Researcher: The target is CASP2 and RIPK1 domain containing adaptor with death domain, and the binder is a 70-residue minibinder.

Target sequence: MDARDKQVLRSLRLVLCSEVLVEGLIIQYLYQEGILTENHLQEIKSQATSHRKTMMLLDILPTRGPKAFQTFLDSLQEFPWVRDNLERKRKEMMAENPGRIIRLEEPNSLPRCKICCVQTIQERWLSSLL

Starting binder: SPYRLSKKEMKELLKRTKQIGKENPEDMKILKRIFNKLGQHFSDDDLLEYMLESMKFDIEDYFEEQLKNQ

A model of the two together, with the target as the first chain:
Amino acid sequence: MDARDKQVLRSLRLVLCSEVLVEGLIIQYLYQEGILTENHLQEIKSQATSHRKTMMLLDILPTRGPKAFQTFLDSLQEFPWVRDNLERKRKEMMAENPGRIIRLEEPNSLPRCKICCVQTIQERWLSSLL
Amino acid sequence: SPYRLSKKEMKELLKRTKQIGKENPEDMKILKRIFNKLGQHFSDDDLLEYMLESMKFDIEDYFEEQLKNQ
């Protein structure tokens, strides 16, 4: 992962931890695309809270090669406001001129997080399997 | 985790996961809508395999904790 993309993740760490639920679709997609290993999935899932699961993922991603940032963006289709914020910040980090880039664009205003729906389904199915 | 699900156990869990999907068609509809937005058409079997894989470590942790309980 290049230094600019690492800085984007660091600057938005708290936003990511508060707004993204990574267990489920996000980490499975990252595993499918070869960004995460099975050991990484186990480490993330072992965290006691969703907040800590997100923190663990954000610690792993910078180490996972040049495709990790874009693959993470691609995993965020259920969090489009988060993806838009990451892309906006990435564009800011790529700007070398001190000239202004004014974007009066509201973040995505989806009324409900669809990842929360997946986690609710997963919890019910897990309970039935145990 | 020292407890790991065997290949046989995973096949049985997949069979049970498929049955849960059949029993919960609205859940399947929601999951298919979300997964298909990832730019790939997932078969129902692919979706159910991903659902089980996403729960695998929680299941292993559950069984490990059962072995430790007195």
């Amino acid at each position: 992962m290049d230094a600019r993309d690492k800085q984007v993740l660091r600057s938005l760490r708290l936003v990511l931890c508060s707004e993204v639920l990574v267990e489920g679709l996000i980490i499975q997609y990252l595993y499918q695309e070869g960004i995460l290993t099975e050991n990484h999935l186990q480490e993330i899932k072992s965290q006691a809270t969703s907040h800590r699961k997100t923190m663990m993922l954000l610690d792993i991603l910078p180490t996972r090669g040049p495709k990790a940032f874009q693959t993470f963006l691609d995993s965020l289709q259920e969090f489009p406001w988060v993806r838009d914020n990451l892309e906006r910040k990435r564009k800011e980090m790529m700007a070398e001129n001190p000239g202004r880039i004014i974007r009066l664009e509201e973040p995505n205003s989806l009324p409900r997080c669809k990842i929360c729906c997946v986690q609710t389904i997963q919890e019910r199915w897990l309970s039935s399997l145990l | 985790s020292p407890y790991r699900l065997s290949k046989k156990e995973m096949k049985e869990l997949l069979k049970r996961t498929k049955q849960i999907g059949k029993e919960n068609p609205e859940d399947m509809k929601i999951l298919k809508r979300i997964f298909n937005k990832l730019g790939q058409h997932f078969s129902d079997d692919d979706l159910l395999e991903y659902m089980l894989e996403s729960m695998k470590f929680d299941i292993e942790d559950y069984f490990e904790e059962q072995l430790k309980n007195q």

Where do they meet?

Modeller: On a mostly helical site. The binder's three helices gather around the target's I121, W125, L126, L129 and L130, and binder D27 forms a salt bridge with target R124. All structures and binding outcomes here are computed, and none has been measured. Each variant is built on and compared with the best design so far, called the template.

Researcher: How is recognition affected by F to Q at position 35 with F to N at position 57? Binder F35, in helix 2, has no stable contact, and F57, in helix 3, grazes target K45.

Modeller: Predicted recognition looks essentially the same, so the template stays. The pose shifts, placing Q35 against target S18 and N57 against target R10, with no evident benefit.

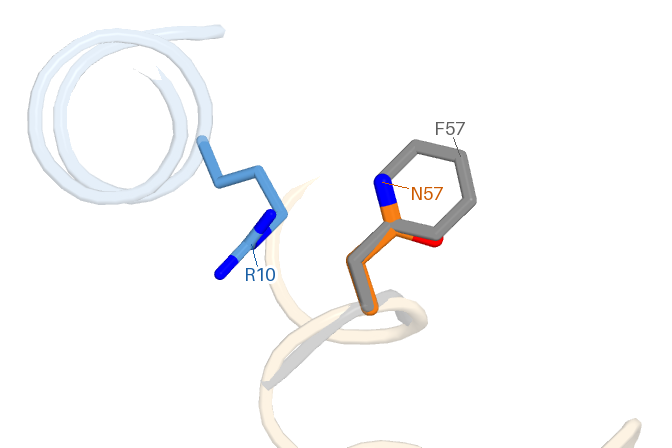
F to N at position 57 near target R10, with the old side chain gray, the new one orange and the target's residues blue. Each close-up shows one of several predicted models, with close polar atoms joined by dashes; only those that persist from model to model count as bonds in the text.

Researcher: Tell me whether E to V at position 53 with Y to N at position 62 leaves binding better or worse. Both are in helix 3, where E53 has no lasting partner and Y62 rests on target L130.

Modeller: Neither; predicted binding is about equal, and neither substitution is kept. In a shifted pose, V53 meets target S18 and N62 still reaches L130, but binder L31 leaves target W125. Gain and loss may cancel.

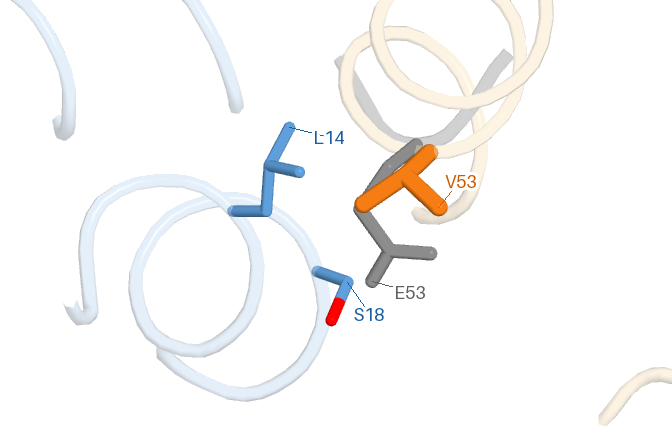
E to V at position 53, with target L14 and S18.

Researcher: Is K to Y at position 37 with Y to V at position 62 an improvement? Binder K37, in helix 2, lies near the target's equally positive K114, and Y62 touches target L130.

Modeller: No, it is predicted to be a large step backward, and is dropped. The variant has no reliably modelled placement, so contacts cannot explain the loss or assign it to either substitution.

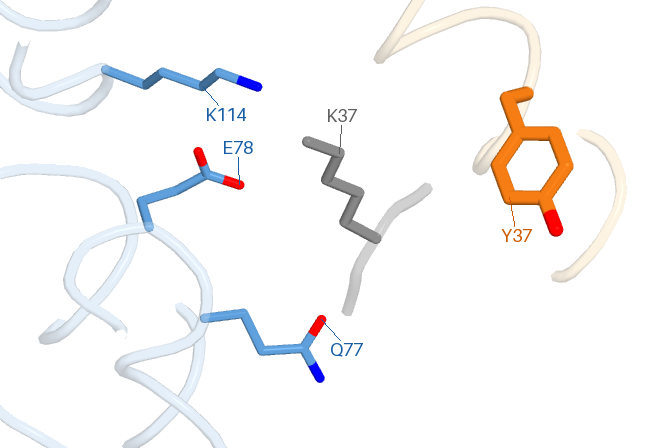
K to Y at position 37, overlaid on the template's pose, with target Q77, E78 and K114.

Researcher: Does D to Y at position 58 strengthen the binder's hold? This helix 3 aspartate lies against target L126.

Modeller: No, modelled binding stays roughly where it was, as does the template. Y58 keeps the L126 contact, and a shift brings binder L38 onto target S18. The larger ring seems to add little.

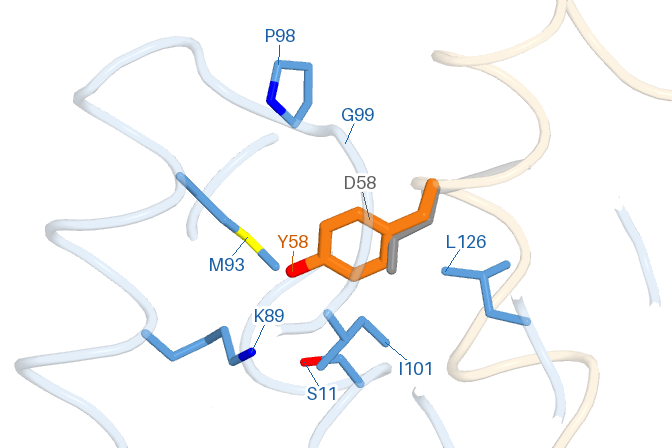
D to Y at position 58, with target residues including M93, I101 and L126.

Researcher: Would binding suffer with I to F at position 20 and G to N at position 39? I20, in helix 1, nestles against target W125, S128 and L129; G39, in a loop, has no regular contact.

Modeller: Yes, binding is expected to suffer, so both are discarded. No dependable pose emerges. Phenylalanine might crowd the site, or the loop might need glycine's flexibility, but both are conjectures.

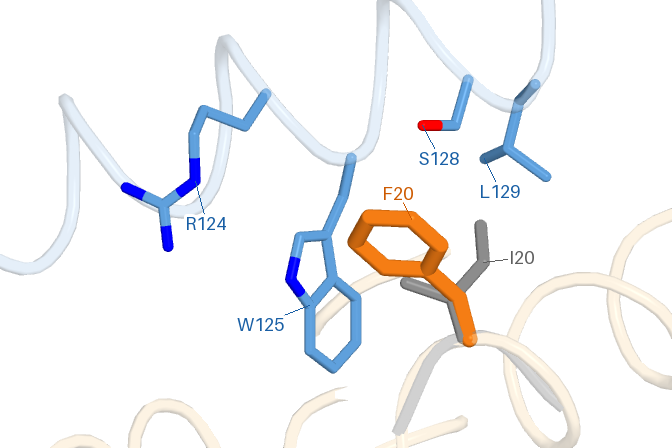
I to F at position 20, overlaid on the template's pose, with target R124, W125, S128 and L129.

Researcher: What happens to recognition with L to F at position 52 and E to Y at position 53? In helix 3, L52 only brushes target L129, and E53 has no settled contact.

Modeller: It is predicted to be essentially unchanged, and the template stands. Neither ring engages the target consistently, which may be why, although the pose moves and binder L38 meets target L110.

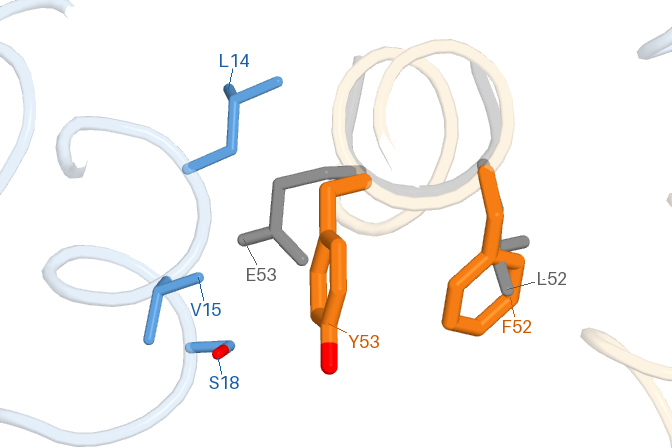
L to F at position 52 and E to Y at position 53, with target L14, V15 and S18.

Researcher: Is binding better or worse with L to Y at position 13 and T to Y at position 17? In helix 1, L13 touches target L129 and T17 touches target W125.

Modeller: Worse, by prediction, and neither is kept. The binder's placement becomes uncertain. Bulky tyrosines may not fit this close to the target, though their effects cannot be separated.

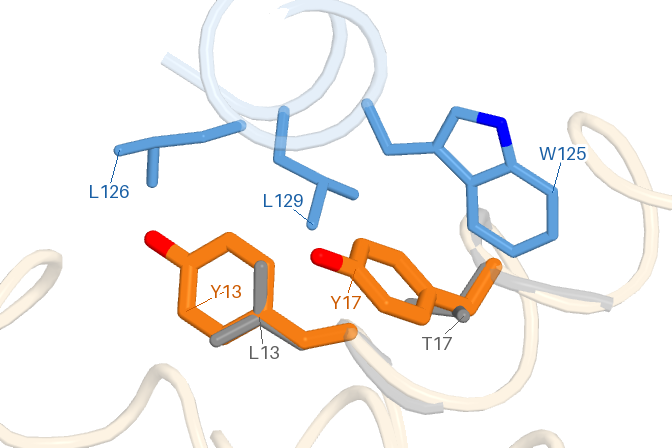
L to Y at position 13 and T to Y at position 17, overlaid on the template's pose, with target W125, L126 and L129.

Researcher: Does Y to N at position 62 alone, where the tyrosine meets target L130, improve on the template?

Modeller: No, they are predicted to be roughly equal, so the tyrosine stays. The pose shifts and N62 still touches L130, suggesting that this contact does not require a ring.

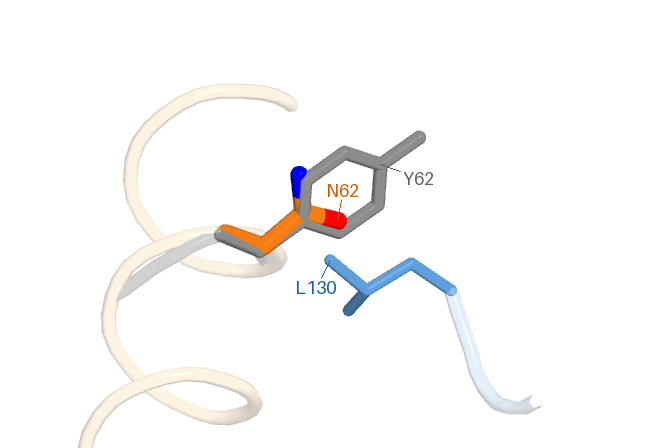
Y to N at position 62, with target L130.

Researcher: Does R to Q at position 16 with F to G at position 42 strengthen the hold? R16, in helix 1, leans on target L129 and hydrogen-bonds to the backbone of S128 and L129. The binder's loop residue F42 has no stable contact.

Modeller: No, computed binding stays about level, and the template is retained. In a shifted pose, Q16 just skims L129 and G42 has no steady partner. The arginine's hydrogen bonds appear dispensable.

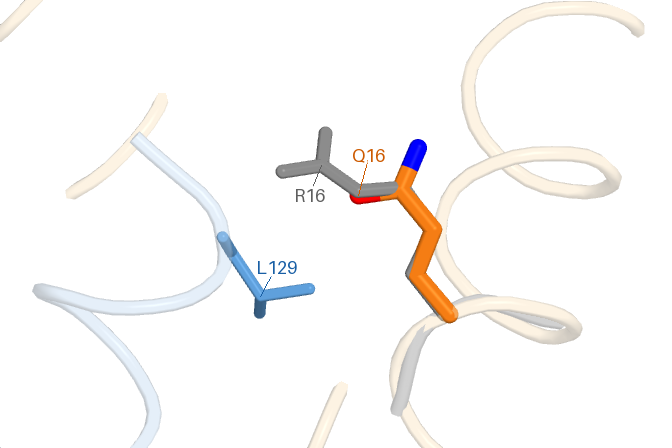
R to Q at position 16, with target L129.

Researcher: Would binding suffer with K to E at position 37 and Y to L at position 50? K37 sits near target K114, while Y50, in helix 3, makes no lasting contact.

Modeller: No, predicted binding actually improves, and this becomes the template. E37 forms a salt bridge with K114, and L50 settles against target L14, C17, H51 and M55. As the pose shifts, binder L38 reaches target S18, binder E49 pairs with target R52, and binder S54 gains a backbone hydrogen bond with target Q122. Binder L31 and M51 lose their packing against target W125 and Q122, respectively. Turning repulsion into attraction and covering a largely nonpolar patch could both help.

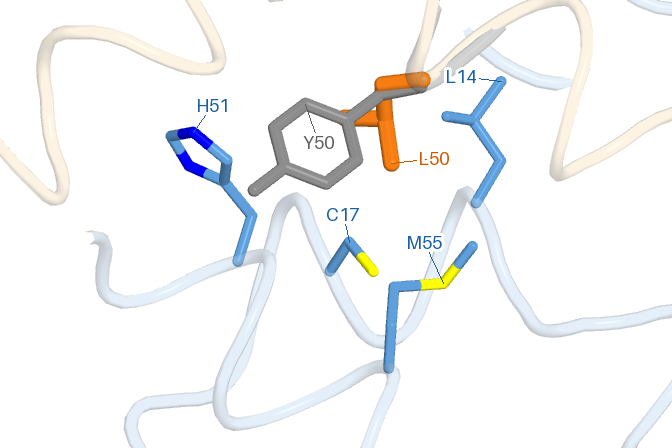
Y to L at position 50, with target L14, C17, H51 and M55.

Researcher: How does recognition respond to L to E at position 38 with L to D at position 50? L38, in helix 2, now touches target S18, E19 and L21, and binder L50 covers the patch you describe.

Modeller: Predicted recognition suffers, so both leucines stay. E38 hardly reaches S18 and E19. D50 keeps target M55 and forms a salt bridge with R52, but gives up the rest of the patch. The new charge pair probably cannot repay the lost hydrophobic packing.

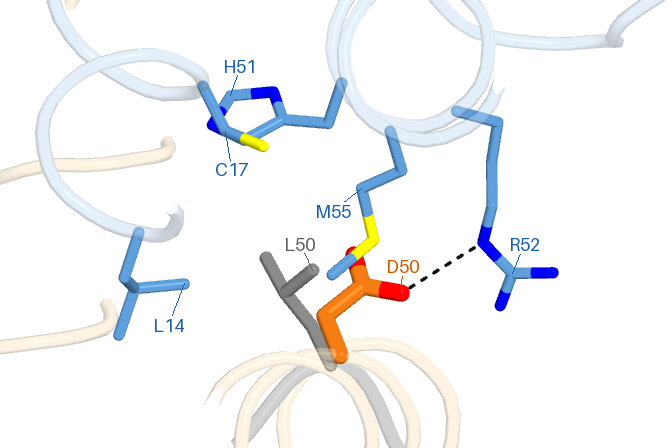
L to D at position 50, with target L14, C17, H51, R52 and M55.

Researcher: Tell me whether R to L at position 16 makes binding better or worse. In this template, R16 rests on target L129 and hydrogen-bonds to its backbone.

Modeller: Worse in the prediction, so it is set aside. L16 touches L129 without the hydrogen bond; binder D46 gains target H51, and binder L38 loses target L21. Since the glutamine variant loses that bond without harm, the local contacts do not settle the cause.

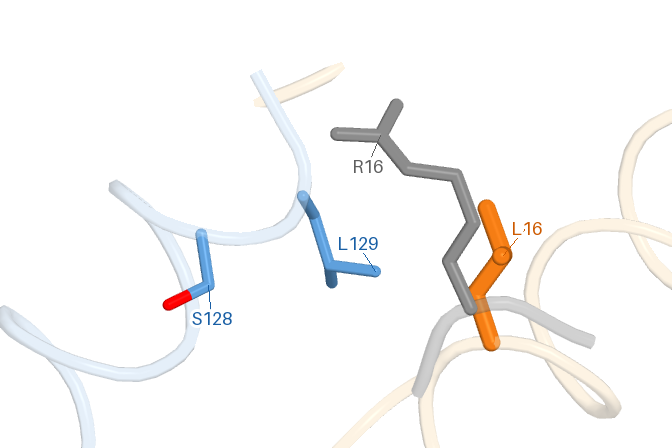
R to L at position 16, with target S128 and L129.

Researcher: Is H to P at position 41, a loop residue with no consistent target contact, an improvement?

Modeller: Yes, a predicted improvement, and it joins the template. P41 has no steady contact either, but binder F35 gains packing and a backbone hydrogen bond with target H51, and binder L38 reaches target V20. Proline restricts the backbone, so it may help position its neighbours.

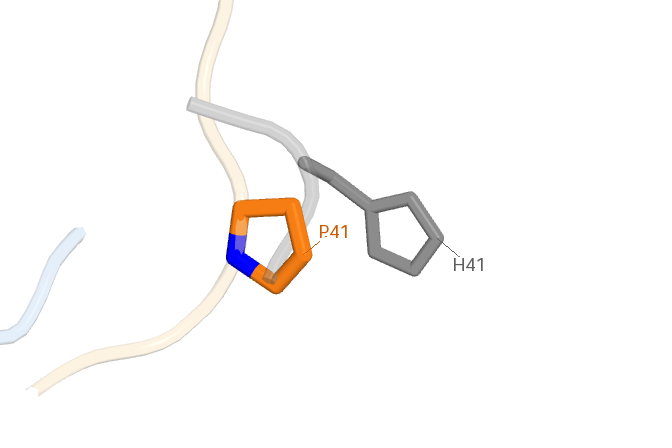
H to P at position 41, with no target residue close enough to be drawn.

Researcher: Does T to I at position 17 with Q to N at position 40 tighten the hold? T17 lies against target W125, and the binder's loop residue Q40 grazes target S50.

Modeller: No, modelled binding gets much weaker, and both are dropped. I17 touches target W125 and L129, and N40 still grazes S50. However, binder F35 loses its hydrogen bond with target H51, and binder L38 loses target V20 and L21. Either substitution might disturb how helix 2 sits.

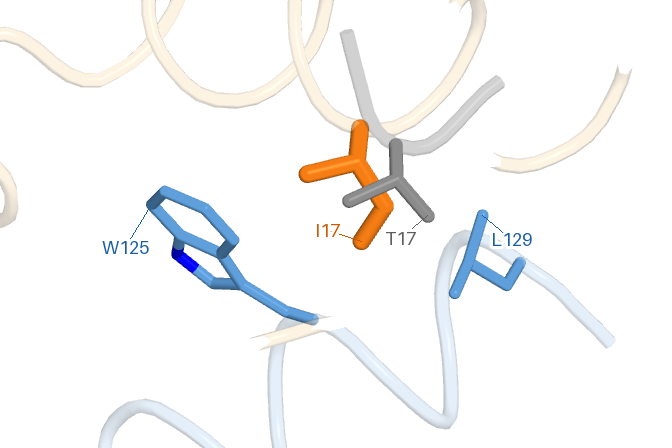
T to I at position 17, with target W125 and L129.

Researcher: Would binding suffer with K to R at position 11 and F to V at position 42? K11, in helix 1, has no stable partner, while F42 now rests on target H51.

Modeller: No, it is expected to improve, and both enter the template. R11 remains unengaged and V42 only brushes H51. Binder Q40 gains target L21 and S50, and binder L31 replaces I34 against target V118, while the F35 hydrogen bond and L38's contact with target V20 disappear. A smaller residue may let the loop settle differently, but neither substitution is tested alone.

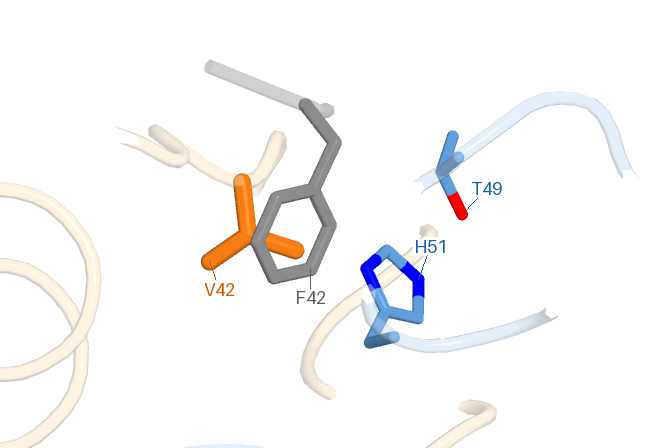
F to V at position 42, with target T49 and H51.

Researcher: What does F to Y at position 35 do to recognition? F35 now sits against target C17 and S18.

Modeller: Predicted recognition suffers greatly, so phenylalanine stays. Y35 keeps those contacts, touches target L14 and hydrogen-bonds to its backbone. Binder D46 and D61 gain salt bridges with target R52 and R10, while binder L38 loses target L21. The contacts do not explain so large a loss, though burying a hydroxyl may be costly.

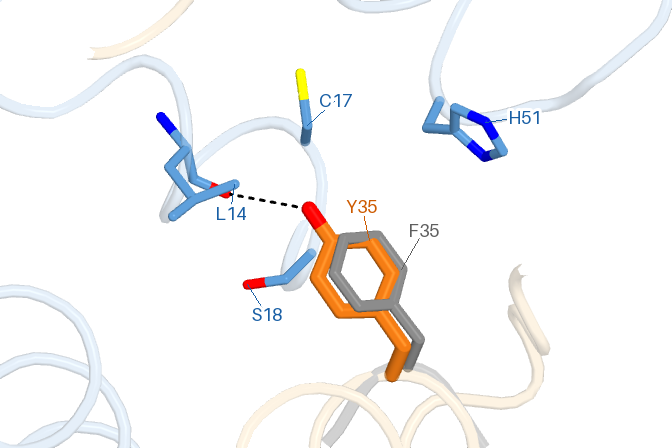
F to Y at position 35, with target L14, C17, S18 and H51.

Researcher: Is binding better or worse with R to Y at position 16? R16 still touches target L129 and bonds to its backbone.

Modeller: Better, as modelled, and this is the new template. Y16 only skims L129, while binder I34 gains target S18 and binder D46 forms a salt bridge with target R52. The benefit may be indirect, as local contacts do not explain why tyrosine outdoes leucine.

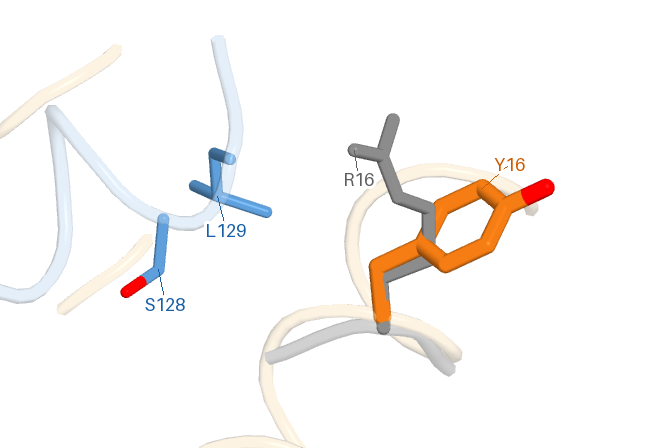
R to Y at position 16, with target S128 and L129.

Researcher: Is E to K at position 37 with L to F at position 38 an improvement? E37 pairs with target K114, and L38 touches target S18, E19 and L21.

Modeller: No, the prediction is a large step backward, and the template stays. K37 forms a salt bridge with target E19 but again faces K114, and F38 lies against target E19, V20 and L21. Among other rearrangements, binder Q40 loses target L21 and S50. Charge repulsion, added bulk or both may be responsible.

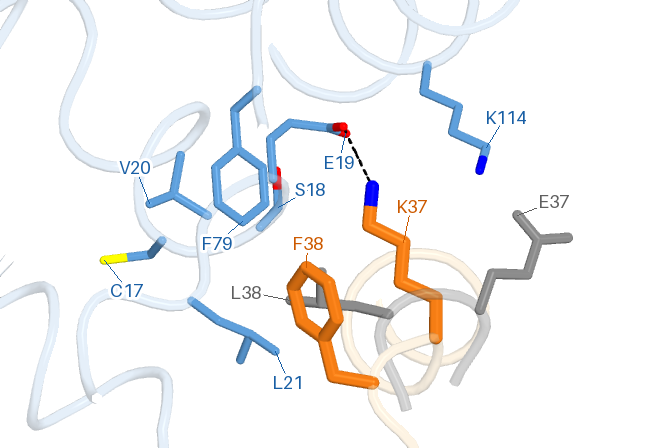
E to K at position 37 and L to F at position 38, with target residues including E19, V20, L21 and K114.

Researcher: Which design comes out best overall?

Modeller: The template carrying R11, Y16, E37, P41, V42 and L50. It is predicted to bind far better than the start, with a confidently modelled interface.

Its sequence: SPYRLSKKEMRELLKYTKQIGKENPEDMKILKRIFNELGQPVSDDDLLELMLESMKFDIEDYFEEQLKNQ

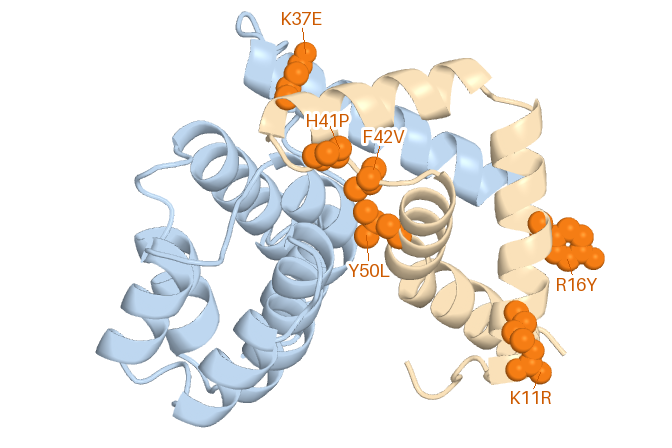
The final complex, with the target pale blue, the binder pale orange and side chains that differ from the start as orange spheres.

Researcher: What does this target want from a binder?

Modeller: The predictions favor mostly nonpolar packing around target W125 and L129, supplied by binder T17, I20, M28, L48, M51 and M55. Around target L14, C17, S18 and L21, they favor phenylalanine at binder position 35 and leucines at 38 and 50. Acidic side chains suit the target's positive residues: binder D27 pairs with R124, E37 with K114, D46 and E49 with R52, and E53 with R13. Proline at 41 and tyrosine at 16 are favored despite little direct contact.

They disfavor tyrosine at 35 and leucine at 16. On the evidence of paired substitutions only, they also argue against larger residues at 13, 17 and 20, acids at 38 and 50, and lysine at 37 alongside phenylalanine at 38. An extra hydrogen bond or salt bridge is no assurance of better predicted binding when existing packing is lost.